The binder covered a patch on a flavodoxin-like domain-containing protein from Bacillales: the exposed face of a helix, the loop leading into it, nearby strand residues and a stretch toward the C-terminus. The patch mixed nonpolar side chains with acidic and basic ones.

Target sequence: MRTLVLYESLSGNTSRLAAIIAEMLEDKGVAVTIQPLRTFLNLKKEEGLALIQDKQKILIGTYTDDTHEPLELVEELLEEYDLAHADVAAFGTGDTQWGDRYCFAAREIARVYESAYPVLKIEQMPARNDLVTIEKWLEAMGSE

Starting binder sequence: SLSPRERAFEQRVFFRKIRMVGALPEAEQRVSLANPDFQEYLLENREFAELDPEVQRIYDSLMELWNQ

Backbone model:
């Protein structure tokens, strides 16, 4: 089983979440490739297609802020690549003080890709008490 | 306190996070280093950096950049 993790992070919260996800998946014997979304989108098309085509799961994570940058990158991903062969799931970090906009970018990713999985939402920097939540989320995706 | 298994997991996450930041362009590294939570993470986990030569090299580079 092969999984691709694409993430976009500004302050480091989302990249730390992506690192935790990758280590948990590898502990379960899943082969994981992890890349910043911006880095992935800068690859030549042939290289990007090669990276995607053999992945059964693609996890896409980002942060939510006042800018549109994370969602603009997701829009570019949607325009440039077809992910219909894979199970897509979304994760994100945010601040609950945003109310209805908490983890909005991650929720939009799940909507656009019609993900069958709940969105993983973590407040700010992932902490030790978030590990159970993350692990349960990953196990739900593995049990079809 | 952390069990040996929990500590080993945190060490692997730290190694991966340091390598991920080390692979970023310098401008993006500076954005990460401006985050107080990441600053605290670097300081709290300094002992882990000493356990792997590649991680140590990247960690030292980040610390030098942060002190500029």
């Amino acid at each position: 089983m092969r999984t691709l993790v694409l993430y976009e992070s500004l302050s480091g919260n989302t990249s730390r979440l992506a690192a935790i996800i990758a280590e948990m998946l590898e502990d379960k014997g899943v082969a994981v490739t992890i890349q910043p979304l911006r880095t992935f989108l800068n690859l030549k098309k042939e290289e990007g297609l090669a990276l995607i085509q053999d992945k059964q799961k693609i996890l896409i994570g980002t942060y939510t802020d006042d800018t549109h940058e994370p969602l603009e990158l997701v829009e570019e991903l949607l325009e440039e690549y077809d992910l219909a062969h894979a199970d897509v799931a979304a994760f994100g970090t945010g601040d609950t003080q945003w109310g209805d906009r908490y983890c909005f970018a991650a929720r939009e990713i799940a909507r656009v890709y019609e993900s069958a999985y709940p969105v993983l939402k973590i407040e700010q920097m992932p902490a030790r008490n978030d590990l159970v939540t993350i692990e349960k989320w990953l196990e739900a995706m593995g049990s079809e | 306190s952390l069990s040996p298994r929990e500590r080993a997991f945190e060490q692997r996450v730290f190694f991966r996070k340091i390598r991920m930041v080390g692979a970023l362009p310098e401008a993006e590294q500076r954005v990460s280093l401006a985050n107080p939570d990441f600053q605290e993470y670097l300081l709290e986990n300094r002992e882990f950096a000493e356990l792997d030569p590649e991680v140590q090299r990247i960690y030292d580079s980040l610390m030098e950049l942060w002190n500029q």

All structures and binding outcomes described here were computed, and none was tested by experiment.

The 68-residue minibinder laid its first helix along the target's helix, from target Ser15 to the acidic group of Glu23, Glu26 and Asp27. Its second helix and the following loop met target Leu10 and Ser11, and its third helix reached target Arg16 and Met125. Each step made a substitution in the working design, the best design up to that point, and was judged against it.

When R46S was introduced into the starting design, predicted binding held steady. Neither arginine nor serine at this third-helix position kept any lasting contact with the target, which probably explained the indifference. The binder retained Arg46.

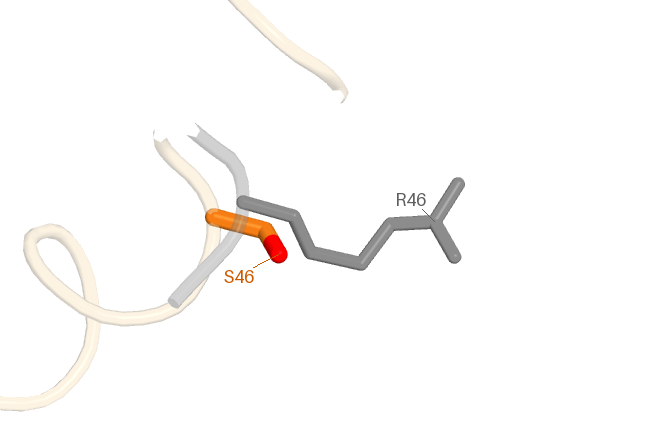
R46S, with no target residue near enough to draw; close-ups show the old side chain in gray, the new in orange and target residues in blue. Throughout, dashed lines are the polar contacts of just the one model drawn; a bond that most other predictions lack is treated as absent in the text.

Engineered into the working design, F9I greatly loosened predicted binding. Phe9, on the binder's first helix, had rested against target Glu23, Met24 and Leu131, whereas the isoleucine variant could not be placed with confidence. A shorter, branched side chain may have been unable to span the surface that the ring covered. Phe9 stayed.

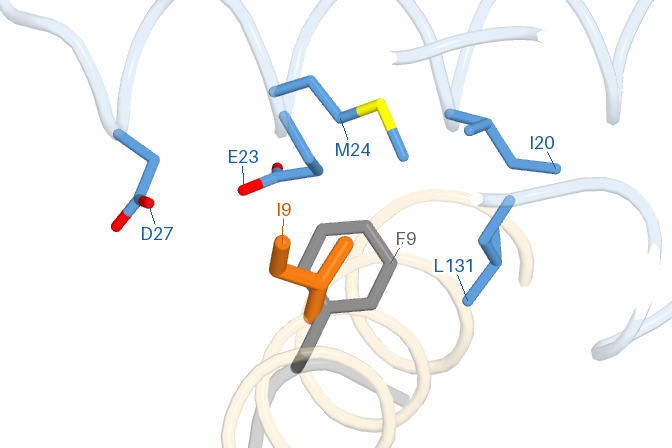
F9I beside target Ile20, Glu23, Met24, Asp27 and Leu131.

Per the model, V31M probably left recognition of the target intact. Valine and methionine both leaned on target Leu10 from the binder's second helix, and the longer chain found no new partner. The substitution was not adopted.

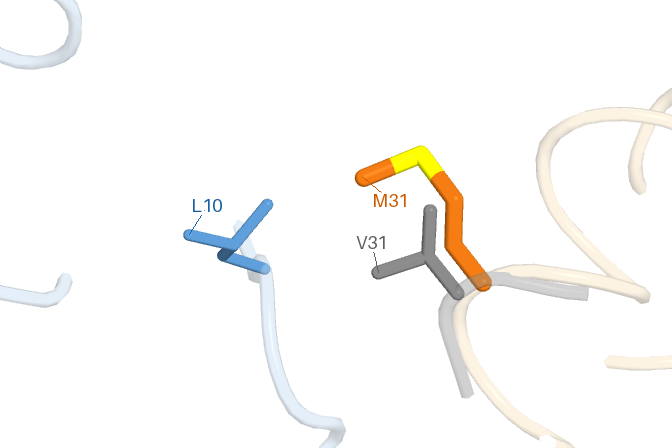
V31M beside target Leu10.

The predicted effect of M20L on binding was unfavorable. Met20, on the binder's first helix, had fitted among target Tyr7, Ser15, Ala19 and Ile34, but leucine reached only Tyr7 and Ile34. Binder Arg16 also shifted its packing from target Glu23 to Ile34. Methionine's flexible, unbranched chain seemed better able to touch helix and strands together, and it was retained.

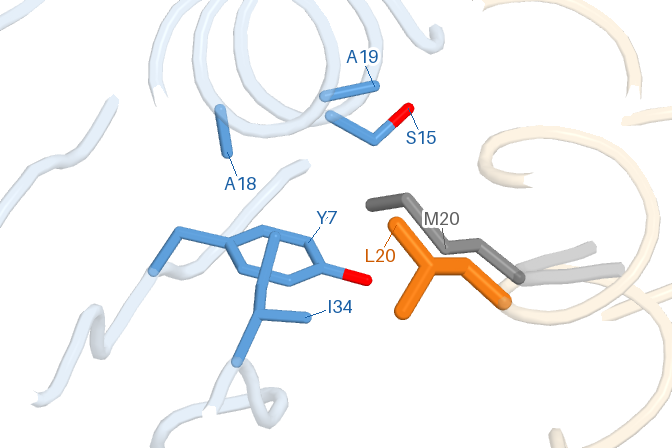
M20L among target Tyr7, Ser15, Ala19 and Ile34.

When R16H was introduced, predicted binding declined sharply. From the first helix, binder Arg16 had lain across target Ala19, Ala22 and Glu23 and formed salt bridges with Glu23 and Glu26. No reliable binding arrangement emerged for histidine, which is shorter and mostly neutral and so presumably a poor partner for those glutamates. The substitution was dropped.

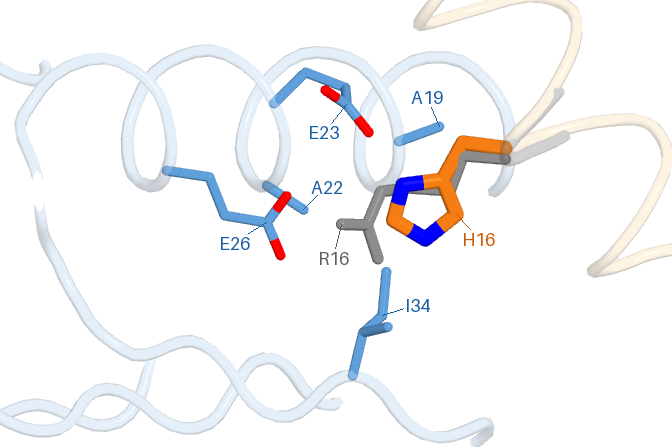
R16H near target Ala19, Ala22, Glu23 and Glu26.

Built into the working design, F9K severely weakened modelled binding. The variant had no dependable placement on the target, so lysine's contacts could not be read. Putting a charge where the ring had met target Met24 and Leu131 was plausibly costly, even with Glu23 close by, and the binder kept Phe9.

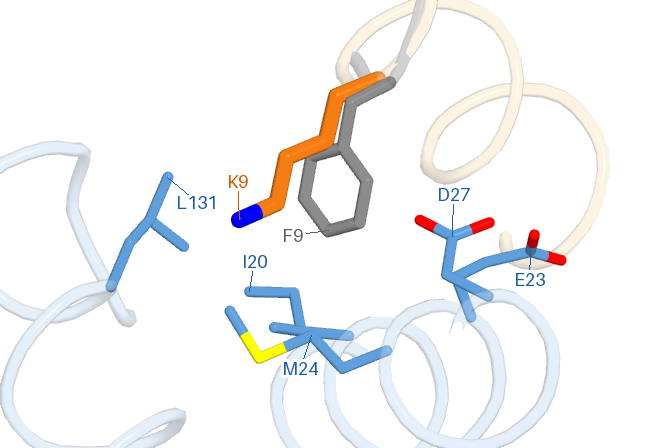
F9K laid onto the earlier design's pose, near target Glu23, Met24 and Leu131.

According to the model, R16K probably impaired recognition of the target. Lysine reproduced arginine's packing against target Ala19, Ala22 and Glu23 and its salt bridges to Glu23 and Glu26, so the contacts did not explain the loss. Arginine's broad guanidinium group may have engaged the carboxylates with better geometry than an amine could. Arginine remained.

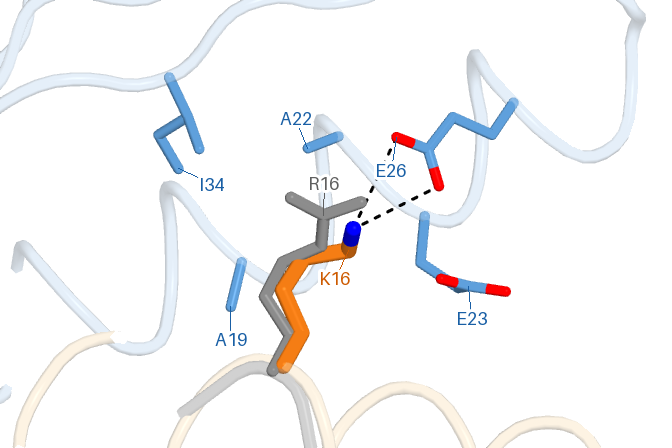
R16K facing target Ala19, Ala22, Glu23 and Glu26.

The computed effect of R16D was strongly unfavorable. A short acidic side chain replaced the arginine that had paired with target Glu23 and Glu26, and the binder's position became uncertain. Lost reach and repulsion between like charges were the likely causes, and the variant was set aside.

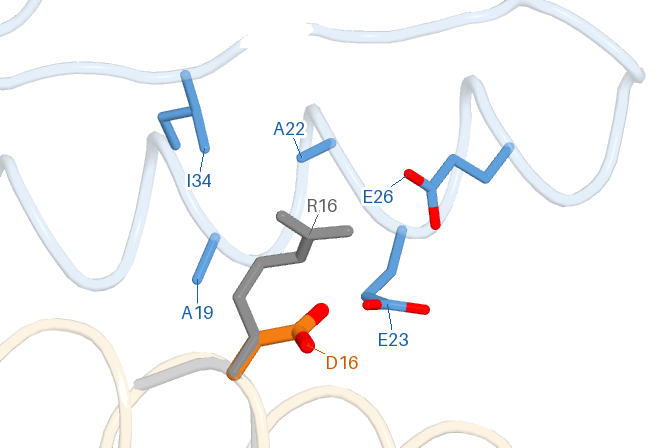
R16D laid onto the earlier design's pose, near target Glu23 and Glu26.

When E10K was introduced, predicted binding fell steeply. Glu10, on the binder's first helix, had formed a salt bridge with target Arg128, while the lysine variant gave no trustworthy complex. The reversal probably set a positive charge against a basic part of the target. The working design was still the starting sequence.

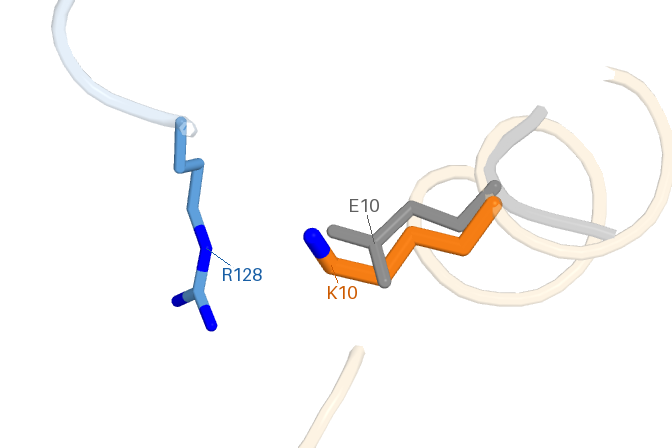
E10K laid onto the earlier design's pose, near target Arg128.

Engineered into the working design, K17H greatly tightened predicted binding. Lys17, on the binder's first helix, had hydrogen-bonded to target Ser15 and the backbone of Gly12. Histidine kept the Ser15 bond, exchanged the Gly12 bond for one to the backbone of target Arg16, and packed against both Ser15 and Arg16. Binder Tyr41 also gained a hydrogen bond to target Arg16. A compact ring offering both polar atoms and a flat face seemed to suit this end of the target helix. His17 was carried forward.

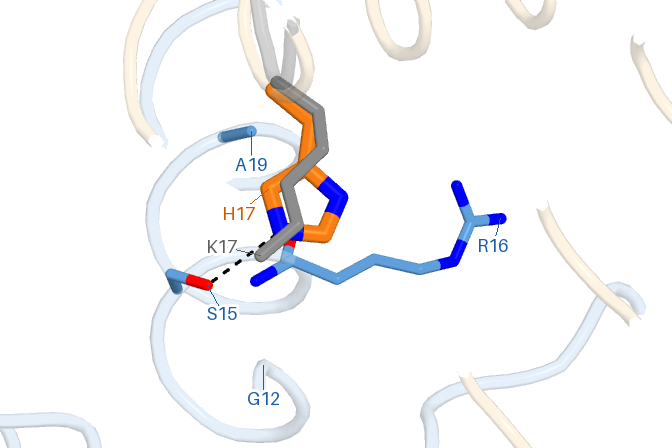
K17H beside target Gly12, Ser15, Arg16 and Ala19.

Per the model, F9Y probably impaired recognition severely. Tyrosine still lay against target Glu23 and Leu131 and added a hydrogen bond to the backbone of Ile20, but the contact with Met24 disappeared. Elsewhere, binder Glu10 regained a salt bridge to target Arg128. Accommodating the hydroxyl may have disturbed the ring's nonpolar seat more than these polar contacts could repay. Phenylalanine was retained.

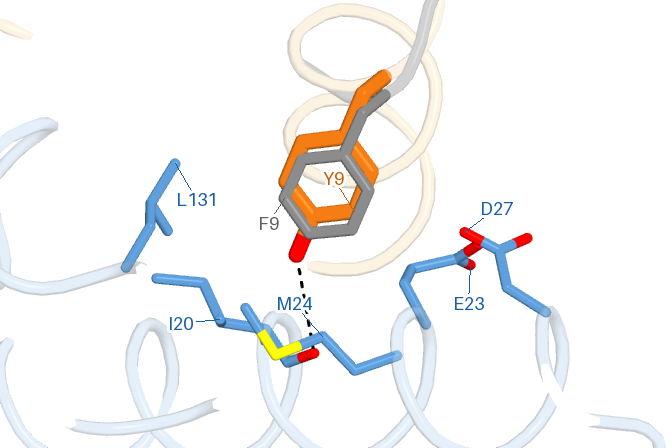
F9Y among target Ile20, Glu23, Met24 and Leu131.

For R16W, the predicted effect on binding was unfavorable. Tryptophan covered target Ala19, Ala22 and Glu23 as arginine had, and spread onto Glu26, Val32 and Ile34. However, hydrogen bonds replaced the salt bridges to Glu23 and Glu26. Wider coverage apparently did not compensate for losing the charged guanidinium group, and the substitution was discarded.

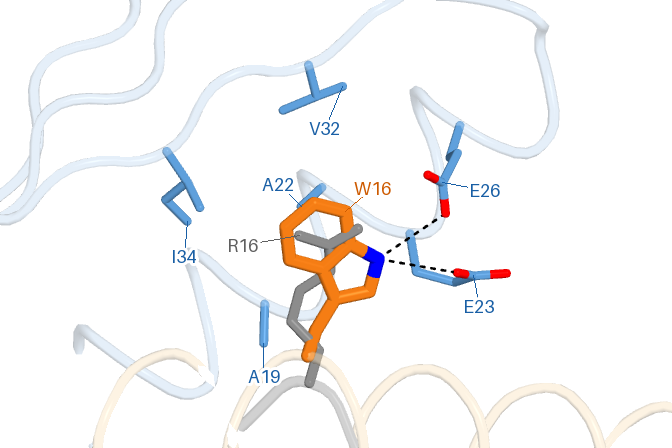
R16W beside target Ala19, Ala22, Glu23, Glu26 and Ile34.

When L2F was introduced, predicted binding stayed about level. In the binder's N-terminal loop, phenylalanine rested on target Arg128 just as leucine had. A new salt bridge between binder Glu6 and that arginine brought no evident benefit, so the binder kept Leu2.

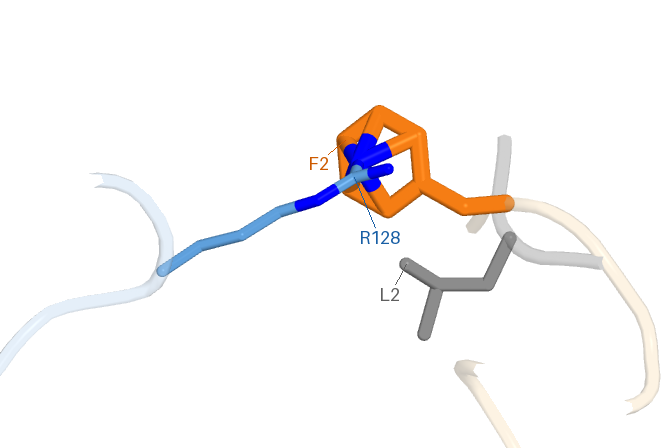
L2F beside target Arg128.

Placed in the working design, V13M greatly loosened modelled binding. Valine and methionine both contacted target Ile20 and Glu23 from the middle of the first helix, but binder Arg12 lost its packing against Glu23. That change alone hardly explained so large a decline. The longer side chain may have crowded a place where the helices ran close together, and Val13 stayed in the binder.

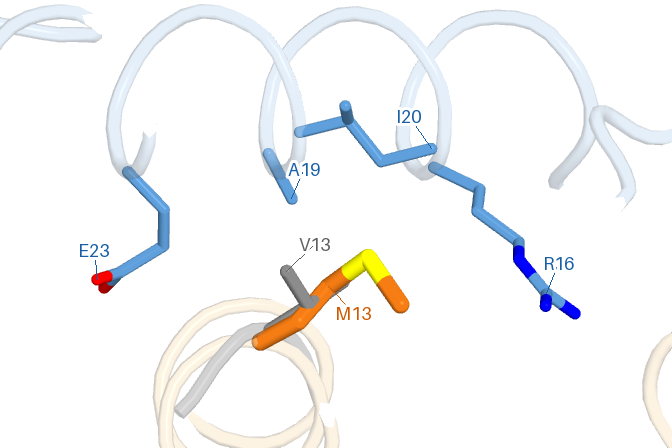
V13M near target Arg16, Ala19, Ile20 and Glu23.

According to the model, S32M probably enhanced recognition of the target. Ser32, on the binder's second helix, had only grazed target Leu10, Ser11 and Gly12. Methionine settled against Ser11 and Gly12, and binder His17 picked up a contact with target Ala19. Because glycine leaves the backbone accessible, a long, flexible side chain could plausibly lie close against this loop. Met32 joined His17 in the working design.

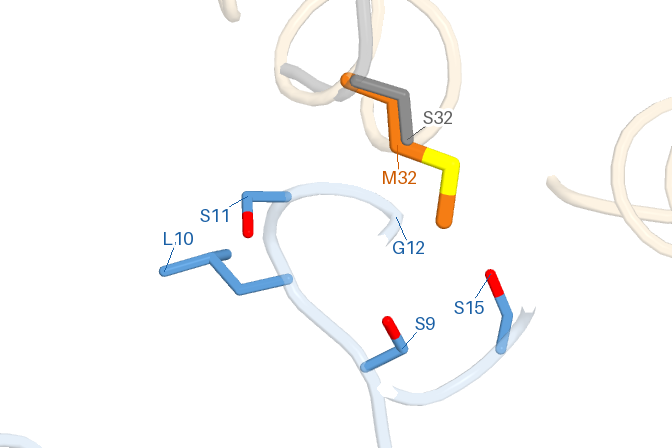
S32M beside target Ser9, Leu10, Ser11, Gly12 and Ser15.

The computed effect of R16H, now tried alongside binder His17 and Met32, was unfavorable. Histidine touched and hydrogen-bonded to target Glu23, but lacked arginine's salt bridges and its packing against Ala19 and Ala22. The penalty was milder than before, perhaps because the adopted substitutions helped hold the binder in place. Arginine was again retained.

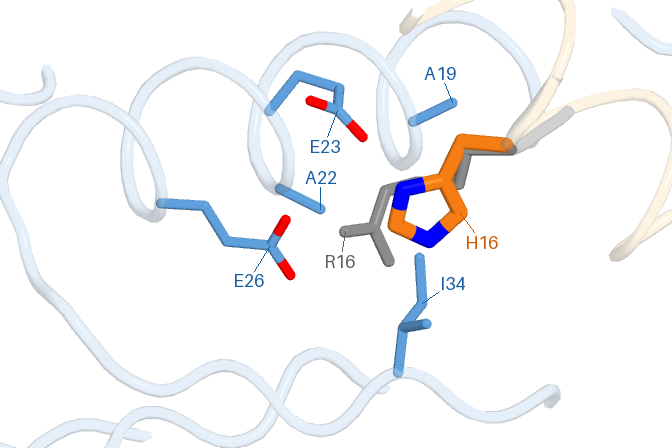
R16H facing target Ala19, Ala22, Glu23 and Glu26.

When V31A was introduced, predicted binding held steady. Alanine only brushed target Leu10, where valine had packed against it. Together with the methionine result, this suggested that the contact contributed little. The binder kept Val31.

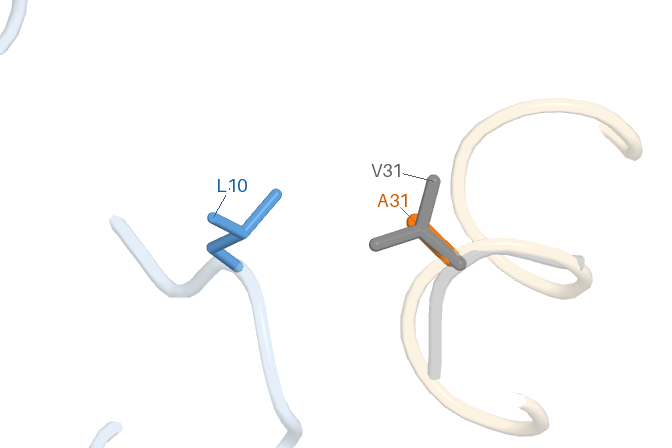
V31A beside target Leu10.

Engineered into the working design, S1H preserved predicted binding. Neither serine nor histidine at the binder's N-terminus engaged the target consistently, so the ring apparently had little to add. It was not carried forward.

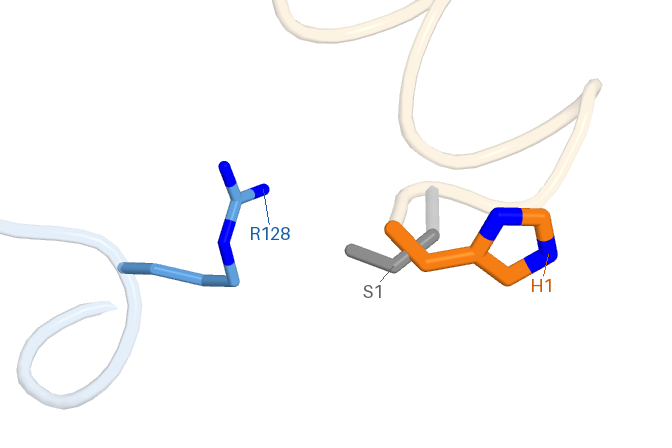
S1H with target Arg128.

Per the model, P53E probably left recognition unchanged. This position lay in the binder's fourth helix, where neither proline nor glutamate made a persistent contact with the target. The working design stayed as it was.

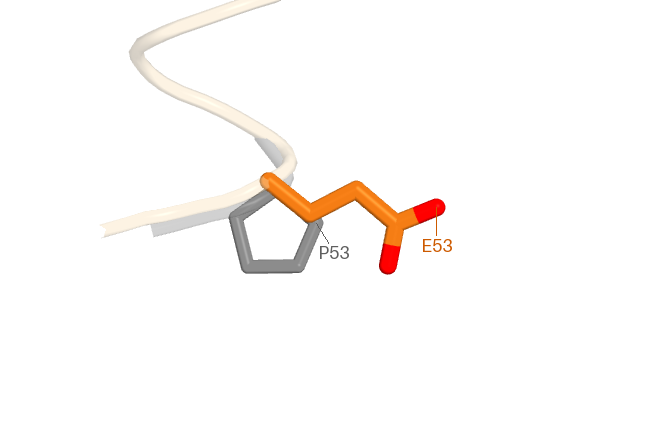
P53E, with no target residue near enough to draw.

The best design overall carried K17H and S32M, and was predicted to bind far better than the starting design, with a confidently modelled interface.

Final binder sequence: SLSPRERAFEQRVFFRHIRMVGALPEAEQRVMLANPDFQEYLLENREFAELDPEVQRIYDSLMELWNQ

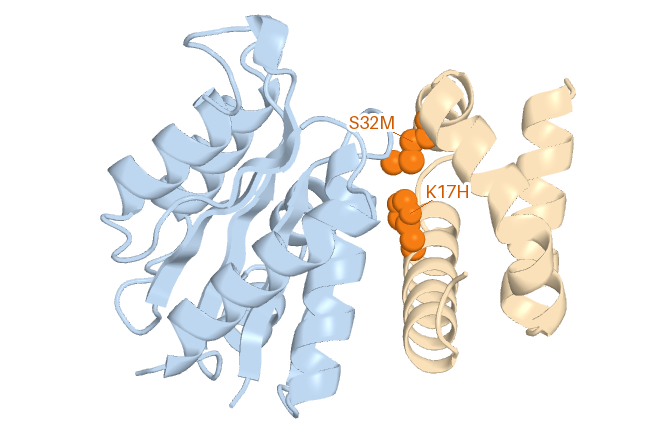
The final complex, with the target in pale blue, the binder in pale orange and the side chains from K17H and S32M as orange spheres.

The predictions favored a binder whose first helix carried the interface. At position 9 they preferred phenylalanine against target Met24 and Leu131, and at position 13 a compact valine against Ala19, Ile20 and Glu23. Binder position 16 did best with arginine reaching target Glu23 and Glu26, while binder Arg12, which was never varied, paired with Glu23 and Asp27. Histidine was preferred at position 17, against target Ser15 and Arg16, and methionine at position 20, between the target's helix and strands. Glutamate suited position 10, where its partner was target Arg128 at the start and target Arg16 in the final model.

Beyond that helix, the predictions favored methionine at binder position 32, covering target Ser11 and Gly12, and were indifferent to the substitutions tried at binder positions 1, 2, 31, 46 and 53. They argued against reversing the charge at 10 or 16, lengthening the side chain at 13, or putting a branched or charged residue at 9. Even close relatives were disfavored on the first helix, including tyrosine at 9, lysine at 16 and leucine at 20.